Biochemist: The target is an oxidoreductase-like protein from Lasiosphaeriaceae. Its site combines a short loop with helices bearing aromatic and charged side chains, and the binder is a nanobody.

Target sequence: MGLLGFFGQSEADKRATEIRTGTVAPKRAERQRCWEARDGFFACLDAHEIIDPVKDEKAAGRACAKENVKFEQDCAREWVTYFKKWRVQDIRKRARLEALQAQGATKMDVNSDFAARR

Starting nanobody: QVQLVESGGGLVQPRGSLRLSCAASGFTSSISLVSWYRQAPGKEREMVSTIFIDFDETNYSDSVKGRFTISRDNAKNTVYLHMNSLKPEDTAVYYCNADYGPDSPWGQGTQVTVSS

Computed backbone of the complex, before any changes:
């Protein structure tokens, strides 16, 4: 209880709020924490075979609550919303591309990387 | 690696208009959002506007809402910031960023100066 108050200083909370609300652009280190938190949440969802954490909120909450809390804390609020939507579209797009590649009998070199793309 | 180049800045009078361009090159197959930021001297860089390409949704900071419009041209792989009713407080270097990773570098930006 007291250690949590010592650990969560009010200045850090103000900065986190400014980033979440878009009042200031995140600096490089803050962007890195956001991307890492997103990747950690999405990796947890992948491990539990959850595609859409909004549609399957209870399953995501049971399996990946800690990761989602960190993601929502470290990123701008609007970006959290759109990254969750983007995940669903990206998974469906990749599945469609893989199906098309199988139809063409030609292996395609796909130059995308989840960690590098947003 | 995606590279973004800002252009279209200049000197304009108050209540004037200007259109900024954000042109993407390199590996552009999966850009899903583009944001405009600005930085005035002595201030931190702040968000101006975002377009979420996959969802055709836009967002604006309160300071520019109603005056600025973000749009895109997929054929040219370009995002625009249409700035109307410009004020001296809009004077800044404007940057676009596709947020393709935490190490995405900021470009040189484009200077907008609003003076009478």
């Amino acid at each position: 209880m007291g250690l949590l108050g010592f650990f969560g200083q009010s200045e850090a909370d103000k900065r986190a709020t400014e980033i979440r609300t878009g009042t200031v652009a995140p600096k490089r280190a803050e962007r890195q924490r956001c991307w890492e938190a997103r990747d950690g949440f999405f990796a947890c969802l992948d491990a539990h075979e959850i595609i859409d954490p909004v549609k399957d909120e209870k399953a995501a909450g049971r399996a990946c609550a800690k990761e989602n809390v960190k993601f929502e804390q470290d990123c701008a609020r609007e970006w959290v919303t759109y990254f969750k939507k983007w995940r669903v579209q990206d998974i469906r797009k990749r599945a469609r591309l893989e199906a098309l590649q199988a139809q063409g009998a030609t292996k395609m070199d796909v130059n995308s990387d989840f960690a590098a793309r947003r | 690696q995606v590279q973004l180049v800002e252009s279209g800045g200049g000197l304009v009078q108050p209540r004037g208009s200007l259109r900024l361009s954000c042109a993407a090159s390199g590996f552009t197959s999966s850009i899903s959002l583009v944001s405009w930021y600005r930085q005035a001297p002595g201030k931190e860089r702040e968000m101006v506007s975002t377009i979420f390409i996959d969802f055709d949704e836009t967002n604006y900071s309160d300071s520019v809402k109603g005056r600025f419009t973000i749009s895109r041209d997929n054929a040219k792989n370009t995002v625009y910031l249409h700035m109307n009713s410009l004020k001296p407080e809009d004077t800044a270097v404007y940057y676009c960023n596709a947020d393709y990773g935490p190490d995405s570098p900021w470009g040189q930006g484009t200077q907008v100066t609003v003076s009478s």

How do they meet?

Structural biologist: All the structures and binding changes here are computed predictions, not observations. Numbering is sequential along each chain, without an antibody scheme. The binder's framework lies against target Ala25, its CDR2 covers target Tyr82 and Lys85, and its CDR3 reaches target Arg28, Arg31, Trp35 and Trp79.

Biochemist: What does F52Y/F55W/D103L do?

Structural biologist: The modelled interaction gets weaker. Originally, binder Phe52 and Phe55 rest against target Tyr82, and binder Asp103 forms a salt bridge with target Arg28. The variant enlarges both aromatics and removes that charge, but it cannot be placed reliably, so the cause stays open.

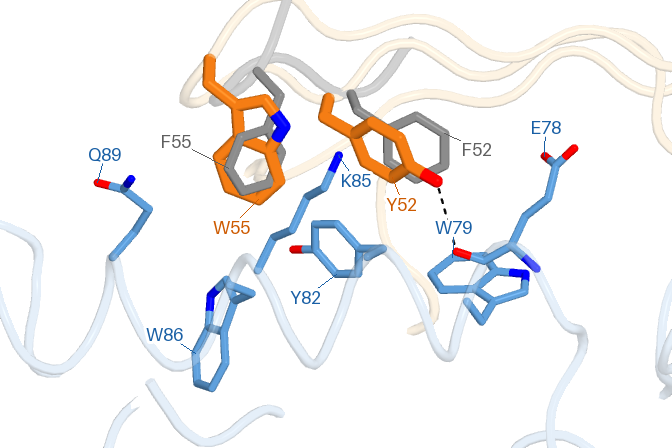
F55W and F52Y, with old side chains gray and new ones orange, near target residues in blue, including Tyr82 and Lys85. The close-ups each come from a single predicted structure, whose polar contacts are dashed; only those that persist from model to model count as bonds in the text.

Biochemist: And F55V alone?

Structural biologist: It is predicted to bind worse than the start. Binder Phe55 spans target Tyr82, Lys85 and Gln89. Valine's contacts are uncertain, but a short, branched side chain probably cannot cover that surface.

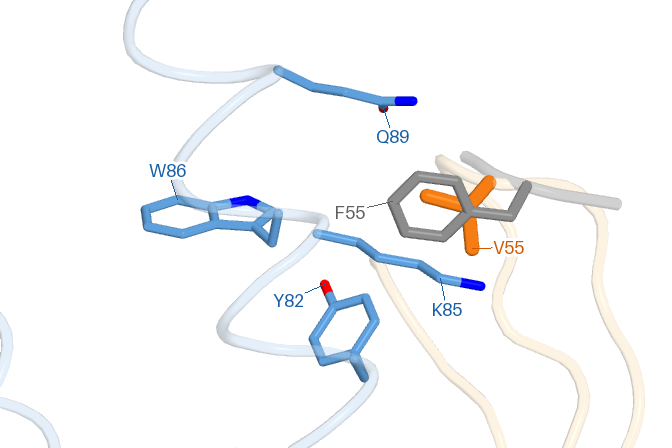
F55V beside target Tyr82, Lys85, Trp86 and Gln89.

Biochemist: What about N97Q, in CDR3?

Structural biologist: Predicted binding is improved, making this the current lead. Either amide only grazes target Arg31, and binder Gly101 loses its backbone hydrogen bond to that arginine, so the contacts do not explain the gain.

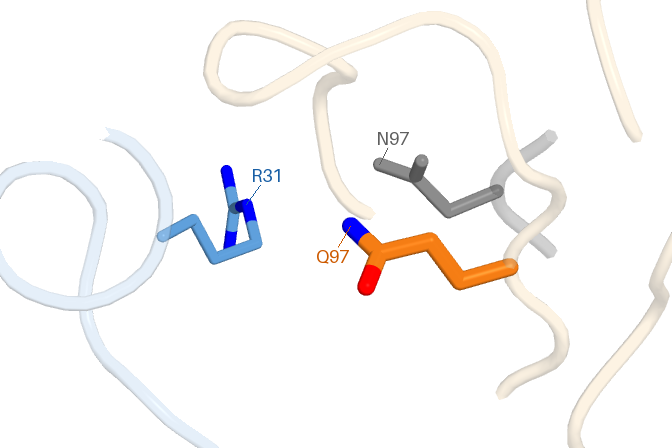
N97Q beside target Arg31.

Biochemist: How does E57S/D99A fare on that background?

Structural biologist: It comes out behind in the prediction. In the lead, binder Glu57 pairs with target Lys85, while binder Asp99 touches target Trp79 and hydrogen-bonds to Tyr82. Smaller, neutral side chains may forfeit those interactions, though no dependable structure emerges to show it.

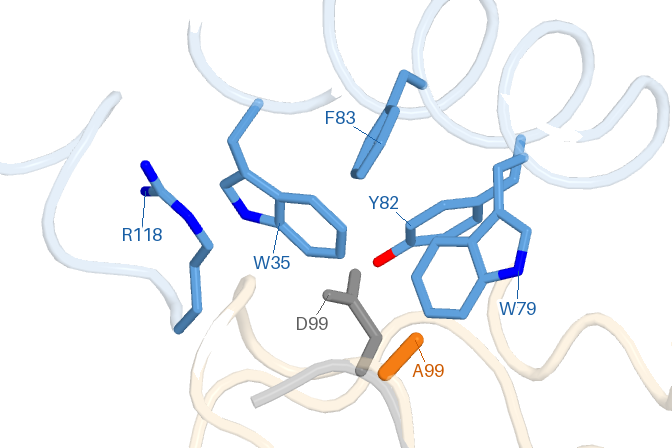
D99A, laid onto the earlier design's pose, near target Trp35, Trp79 and Tyr82.

Biochemist: And S104L, further along CDR3?

Structural biologist: Predicted binding is greatly reduced. Binder Ser104 has a backbone hydrogen bond with target Arg31. The variant has no trustworthy placement; perhaps leucine's bulk disturbs the loop shape that supports this bond.

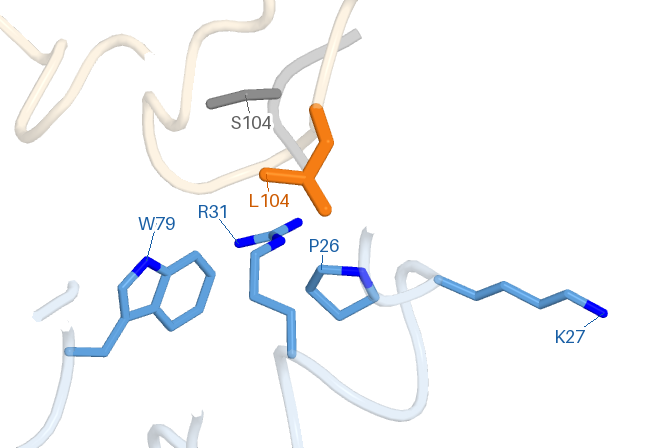
S104L near target Pro26, Lys27, Arg31 and Trp79.

Biochemist: What happens with S32R/D99I/P102I?

Structural biologist: The modelled interaction gets weaker. In the lead, binder Ser32 and Asp99 contact target Tyr82, and binder Pro102 nestles against target Arg31, Gln32 and Trp35. The new arrangement is unresolved. Losing proline's rigidity could matter, as could bringing arginine to a site already rich in it.

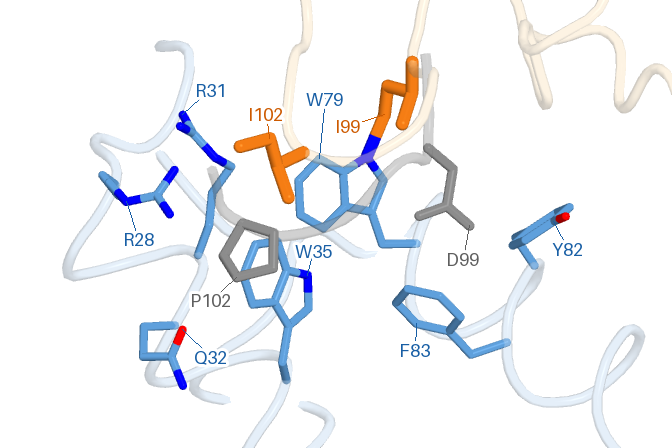
P102I and D99I near target Arg31, Trp35, Trp79 and Tyr82.

Biochemist: And F52Y/D54E/D99E?

Structural biologist: This variant is predicted to bind worse. Beforehand, binder Phe52 lies against target Glu78 and Tyr82, binder Asp54 skims target Trp86 and Gln89, and binder Asp99 bonds to target Tyr82. Charges are preserved, suggesting a problem of fit or added polarity, but the new contacts are unclear.

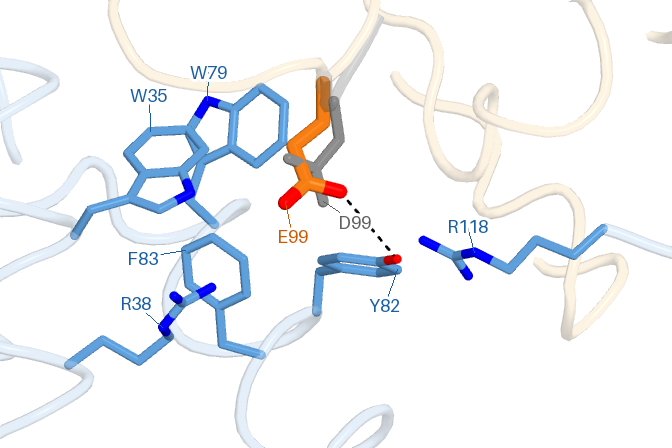
D99E near target Trp35, Trp79, Tyr82 and Phe83.

Biochemist: What does L33F/D54S give?

Structural biologist: The modelled interaction gets much stronger, and this becomes the current lead. In CDR1, Phe33 keeps leucine's contacts with target Trp79 and Tyr82 and adds Phe83. Binder Ser54 hydrogen-bonds to target Tyr82 and Gln89, where aspartate made only glancing contact. The nanobody shifts, moving its Met47 backbone bond from target Gly22 to Thr23. Both aromatic packing and hydrogen bonding plausibly help, but their shares cannot be separated.

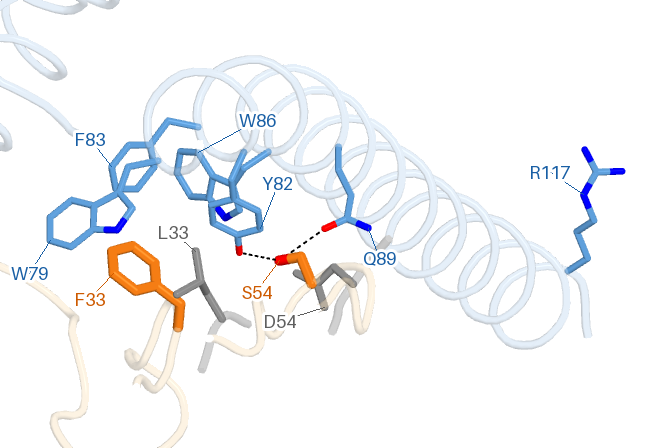
D54S and L33F near target Trp79, Tyr82, Phe83 and Gln89.

Biochemist: How about F52L/Y100E/G101A?

Structural biologist: It comes out far behind in the prediction. The lead's Phe52 covers target Glu78, Trp79 and Tyr82, its Tyr100 brushes target Trp35, and its Gly101 again has a backbone bond to target Arg31. Losing rings or glycine's flexibility might be responsible, but the variant's position is too uncertain to tell.

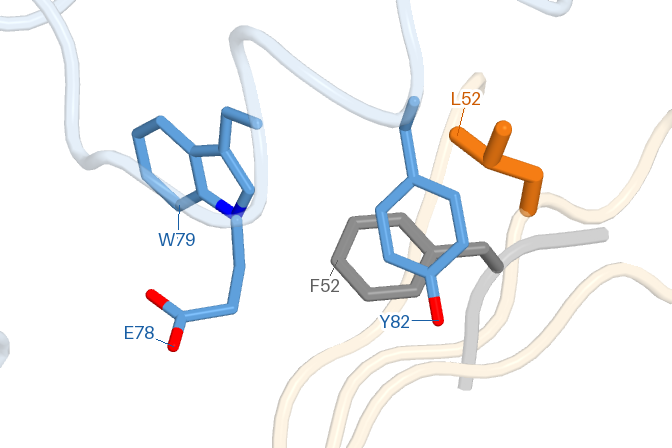
F52L beside target Glu78, Trp79 and Tyr82.

Biochemist: And S32F/S54D/D99F?

Structural biologist: It is predicted to bind better and takes over as the current lead. Binder Phe32 retains serine's backbone bond to target Tyr82 while adding packing against Trp35, Tyr82, Phe83 and Trp86. Binder Phe99 lies against target Arg31 and Trp79, giving up aspartate's salt bridge to Arg31 and hydrogen bond to Trp35. Binder position 54 returns to aspartate, keeping only a hydrogen bond to target Tyr82. Burying more aromatic surface seems to outweigh the polar losses.

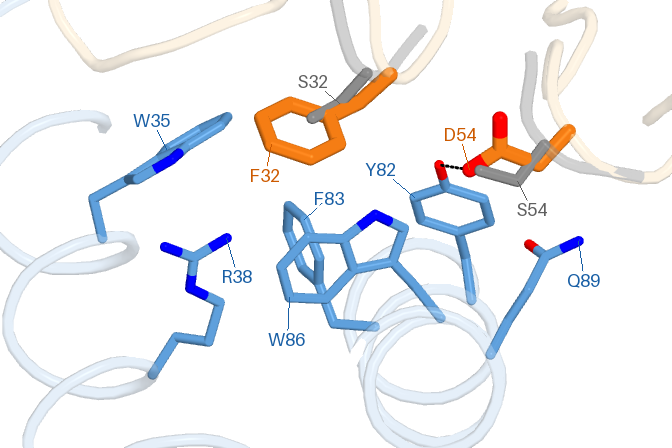
S32F and S54D near target Trp35, Tyr82, Phe83 and Trp86.

Biochemist: What does F55E do to that lead?

Structural biologist: Predicted binding is reduced. Glutamate still touches target Tyr82 and Lys85 but loses the ring's reach to Trp86 and Gln89. Binder Arg45 also loses its backbone bond to target Ala25. As with valine, lost coverage is a likely explanation.

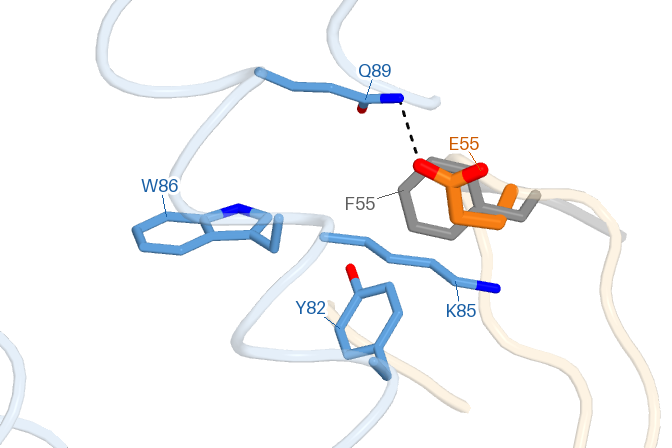
F55E beside target Tyr82, Lys85, Trp86 and Gln89.

Biochemist: And the pair F52H/F55E?

Structural biologist: The modelled interaction gets much weaker. Binder Glu55 now forms a salt bridge with target Lys85, but binder His52 scarcely reaches target Glu78 and loses Trp79 and Tyr82. The charge pair apparently cannot replace the packing of both phenylalanines.

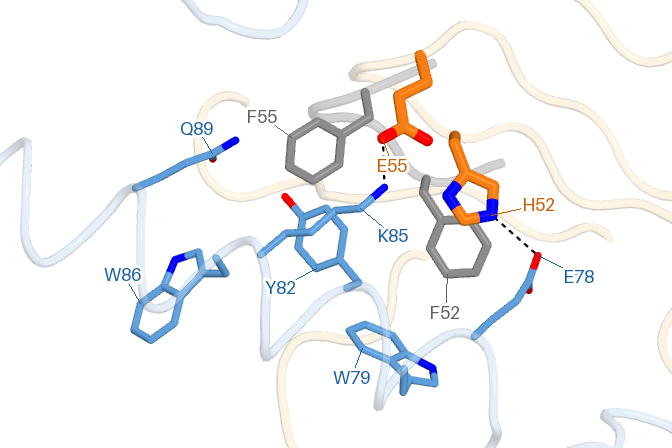
F55E and F52H near target Glu78, Trp79, Tyr82 and Lys85.

Biochemist: What about Y100D, in CDR3?

Structural biologist: It is predicted to bind far worse. Binder Tyr100 only brushes target Trp35, and aspartate holds no consistent contact. Yet the nanobody shifts, and its Phe32 loses target Trp35, Phe83 and the backbone bond to Tyr82. The tyrosine may therefore support the binding loops indirectly.

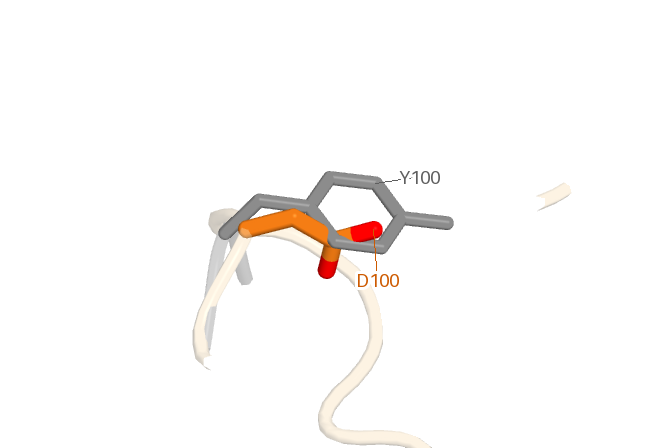
Y100D, with the old binder laid onto the new pose and no target residue close enough to draw.

Biochemist: And next door, G101N?

Structural biologist: Predicted binding is essentially unchanged, so the lead keeps glycine. Both residues sit at the fringe of target Trp35, where there seems to be room for an amide but little to gain.

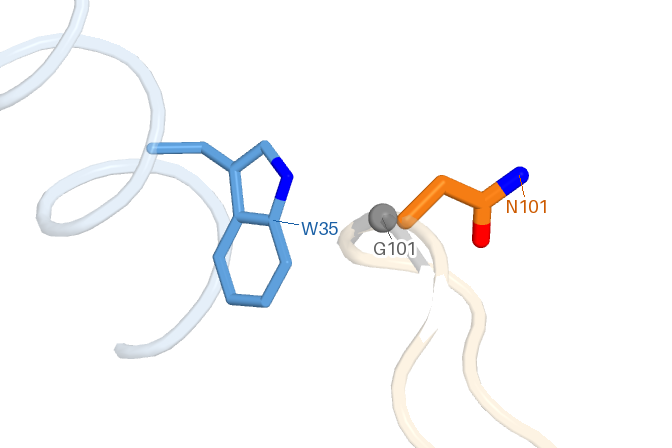
G101N beside target Trp35.

Biochemist: How does N59S/F99P compare?

Structural biologist: It falls far behind in the prediction. Binder Ser59 hydrogen-bonds to target Glu78, which asparagine rested against. Binder Pro99 keeps target Trp79 but trades Arg31 for Trp35. The nanobody moves, and its Phe32 loses target Trp35 and Phe83. Proline may reshape CDR3, although its effect is not isolated.

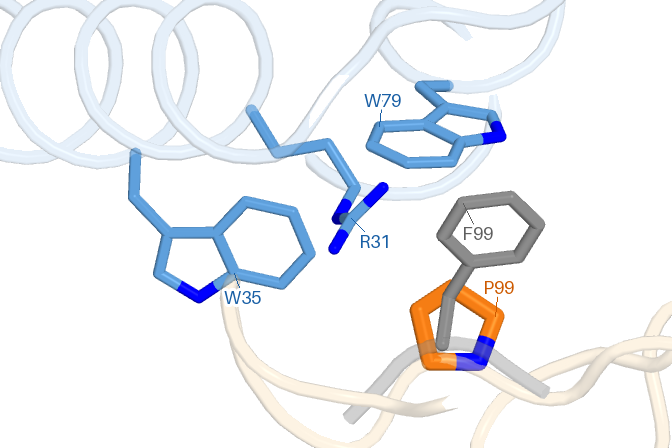
F99P near target Arg31, Trp35 and Trp79.

Biochemist: What about F52M/D54L/E57A, all in CDR2?

Structural biologist: Predicted binding is sharply reduced. Binder Met52 loses the ring's contact with target Trp79, and binder Ala57 cannot pair with target Lys85. Binder Leu54 exchanges a hydrogen bond for packing against target Tyr82, Trp86 and Gln89, which apparently does not compensate.

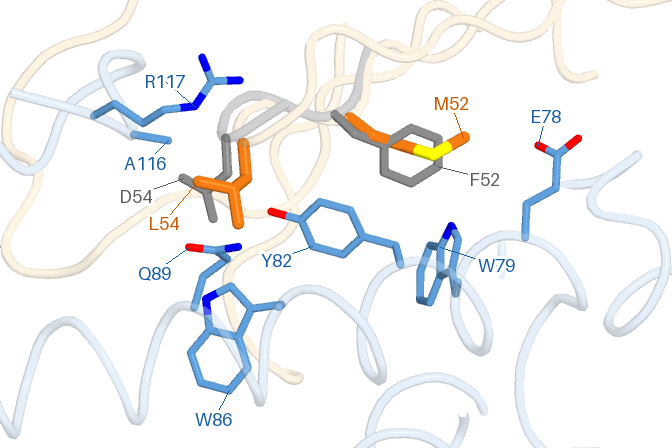
D54L and F52M near target Glu78, Trp79, Tyr82 and Trp86.

Biochemist: And F32L/F33H/F55S?

Structural biologist: The modelled interaction gets far weaker. Together, these binder phenylalanines cover target Trp35, Trp79, Tyr82, Phe83 and Trp86. No reliable arrangement emerges for the variant, but smaller or more polar replacements would be expected to match that aromatic surface poorly.

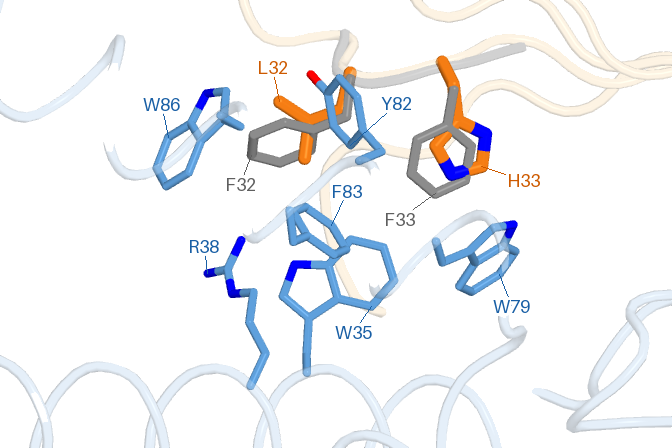
F32L and F33H, laid onto the earlier design's pose, near target Trp35, Trp79, Tyr82 and Phe83.

Biochemist: What does E57W do?

Structural biologist: It comes out about level in the prediction, and the lead keeps glutamate. Binder Trp57 replaces the salt bridge to target Lys85 with packing against Thr81, Tyr82 and Lys85, seemingly an even exchange.

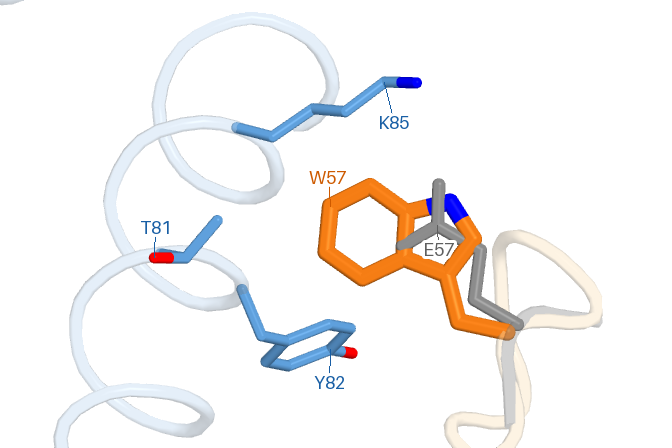
E57W beside target Thr81, Tyr82 and Lys85.

Biochemist: Which design is best overall?

Structural biologist: The one carrying S32F/L33F/N97Q/D99F. It is predicted to bind far better than the start, with a confidently modelled interface.

Its sequence: QVQLVESGGGLVQPRGSLRLSCAASGFTSSIFFVSWYRQAPGKEREMVSTIFIDFDETNYSDSVKGRFTISRDNAKNTVYLHMNSLKPEDTAVYYCQAFYGPDSPWGQGTQVTVSS

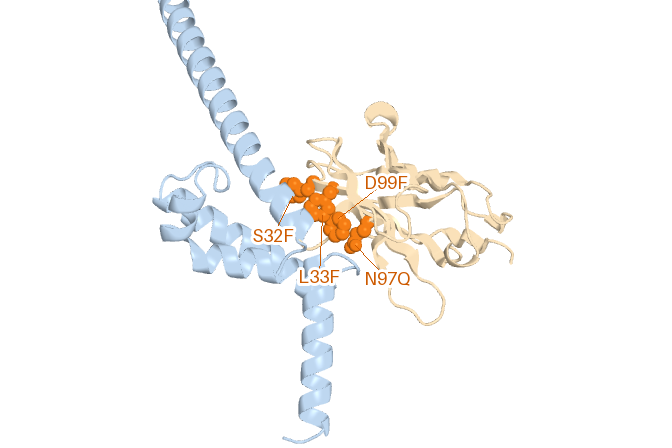
The final complex, with the target pale blue, the binder pale orange and side chains that differ from the start as orange spheres.

Biochemist: So what does this target want from a binder?

Structural biologist: The predictions favor aromatic coverage of target Tyr82 and its neighbours Trp35, Trp79, Phe83 and Trp86. Phenylalanines at binder positions 32, 33, 52, 55 and 99 supply it. Single substitutions support that choice at 55, while evidence for the others comes from combined changes.

Around this core, the favored design keeps binder Asp54 hydrogen-bonded to target Tyr82, and binder Glu44, Glu57 and Asp103 paired with target Arg15, Lys85 and Arg28, respectively, though tryptophan serves about equally at 57. Its Arg45 and Met47 hold the target loop through backbone bonds, its Pro102 rests against target Gln32 and Trp35, and its Gln97 is preferred for reasons the contacts leave unclear.

The predictions argue against shrinking the core rings or making them polar, even when a salt bridge results. They also disfavor aspartate at binder position 100 and leucine at 104, where the original side chains touch the target little but may help hold CDR3 in shape.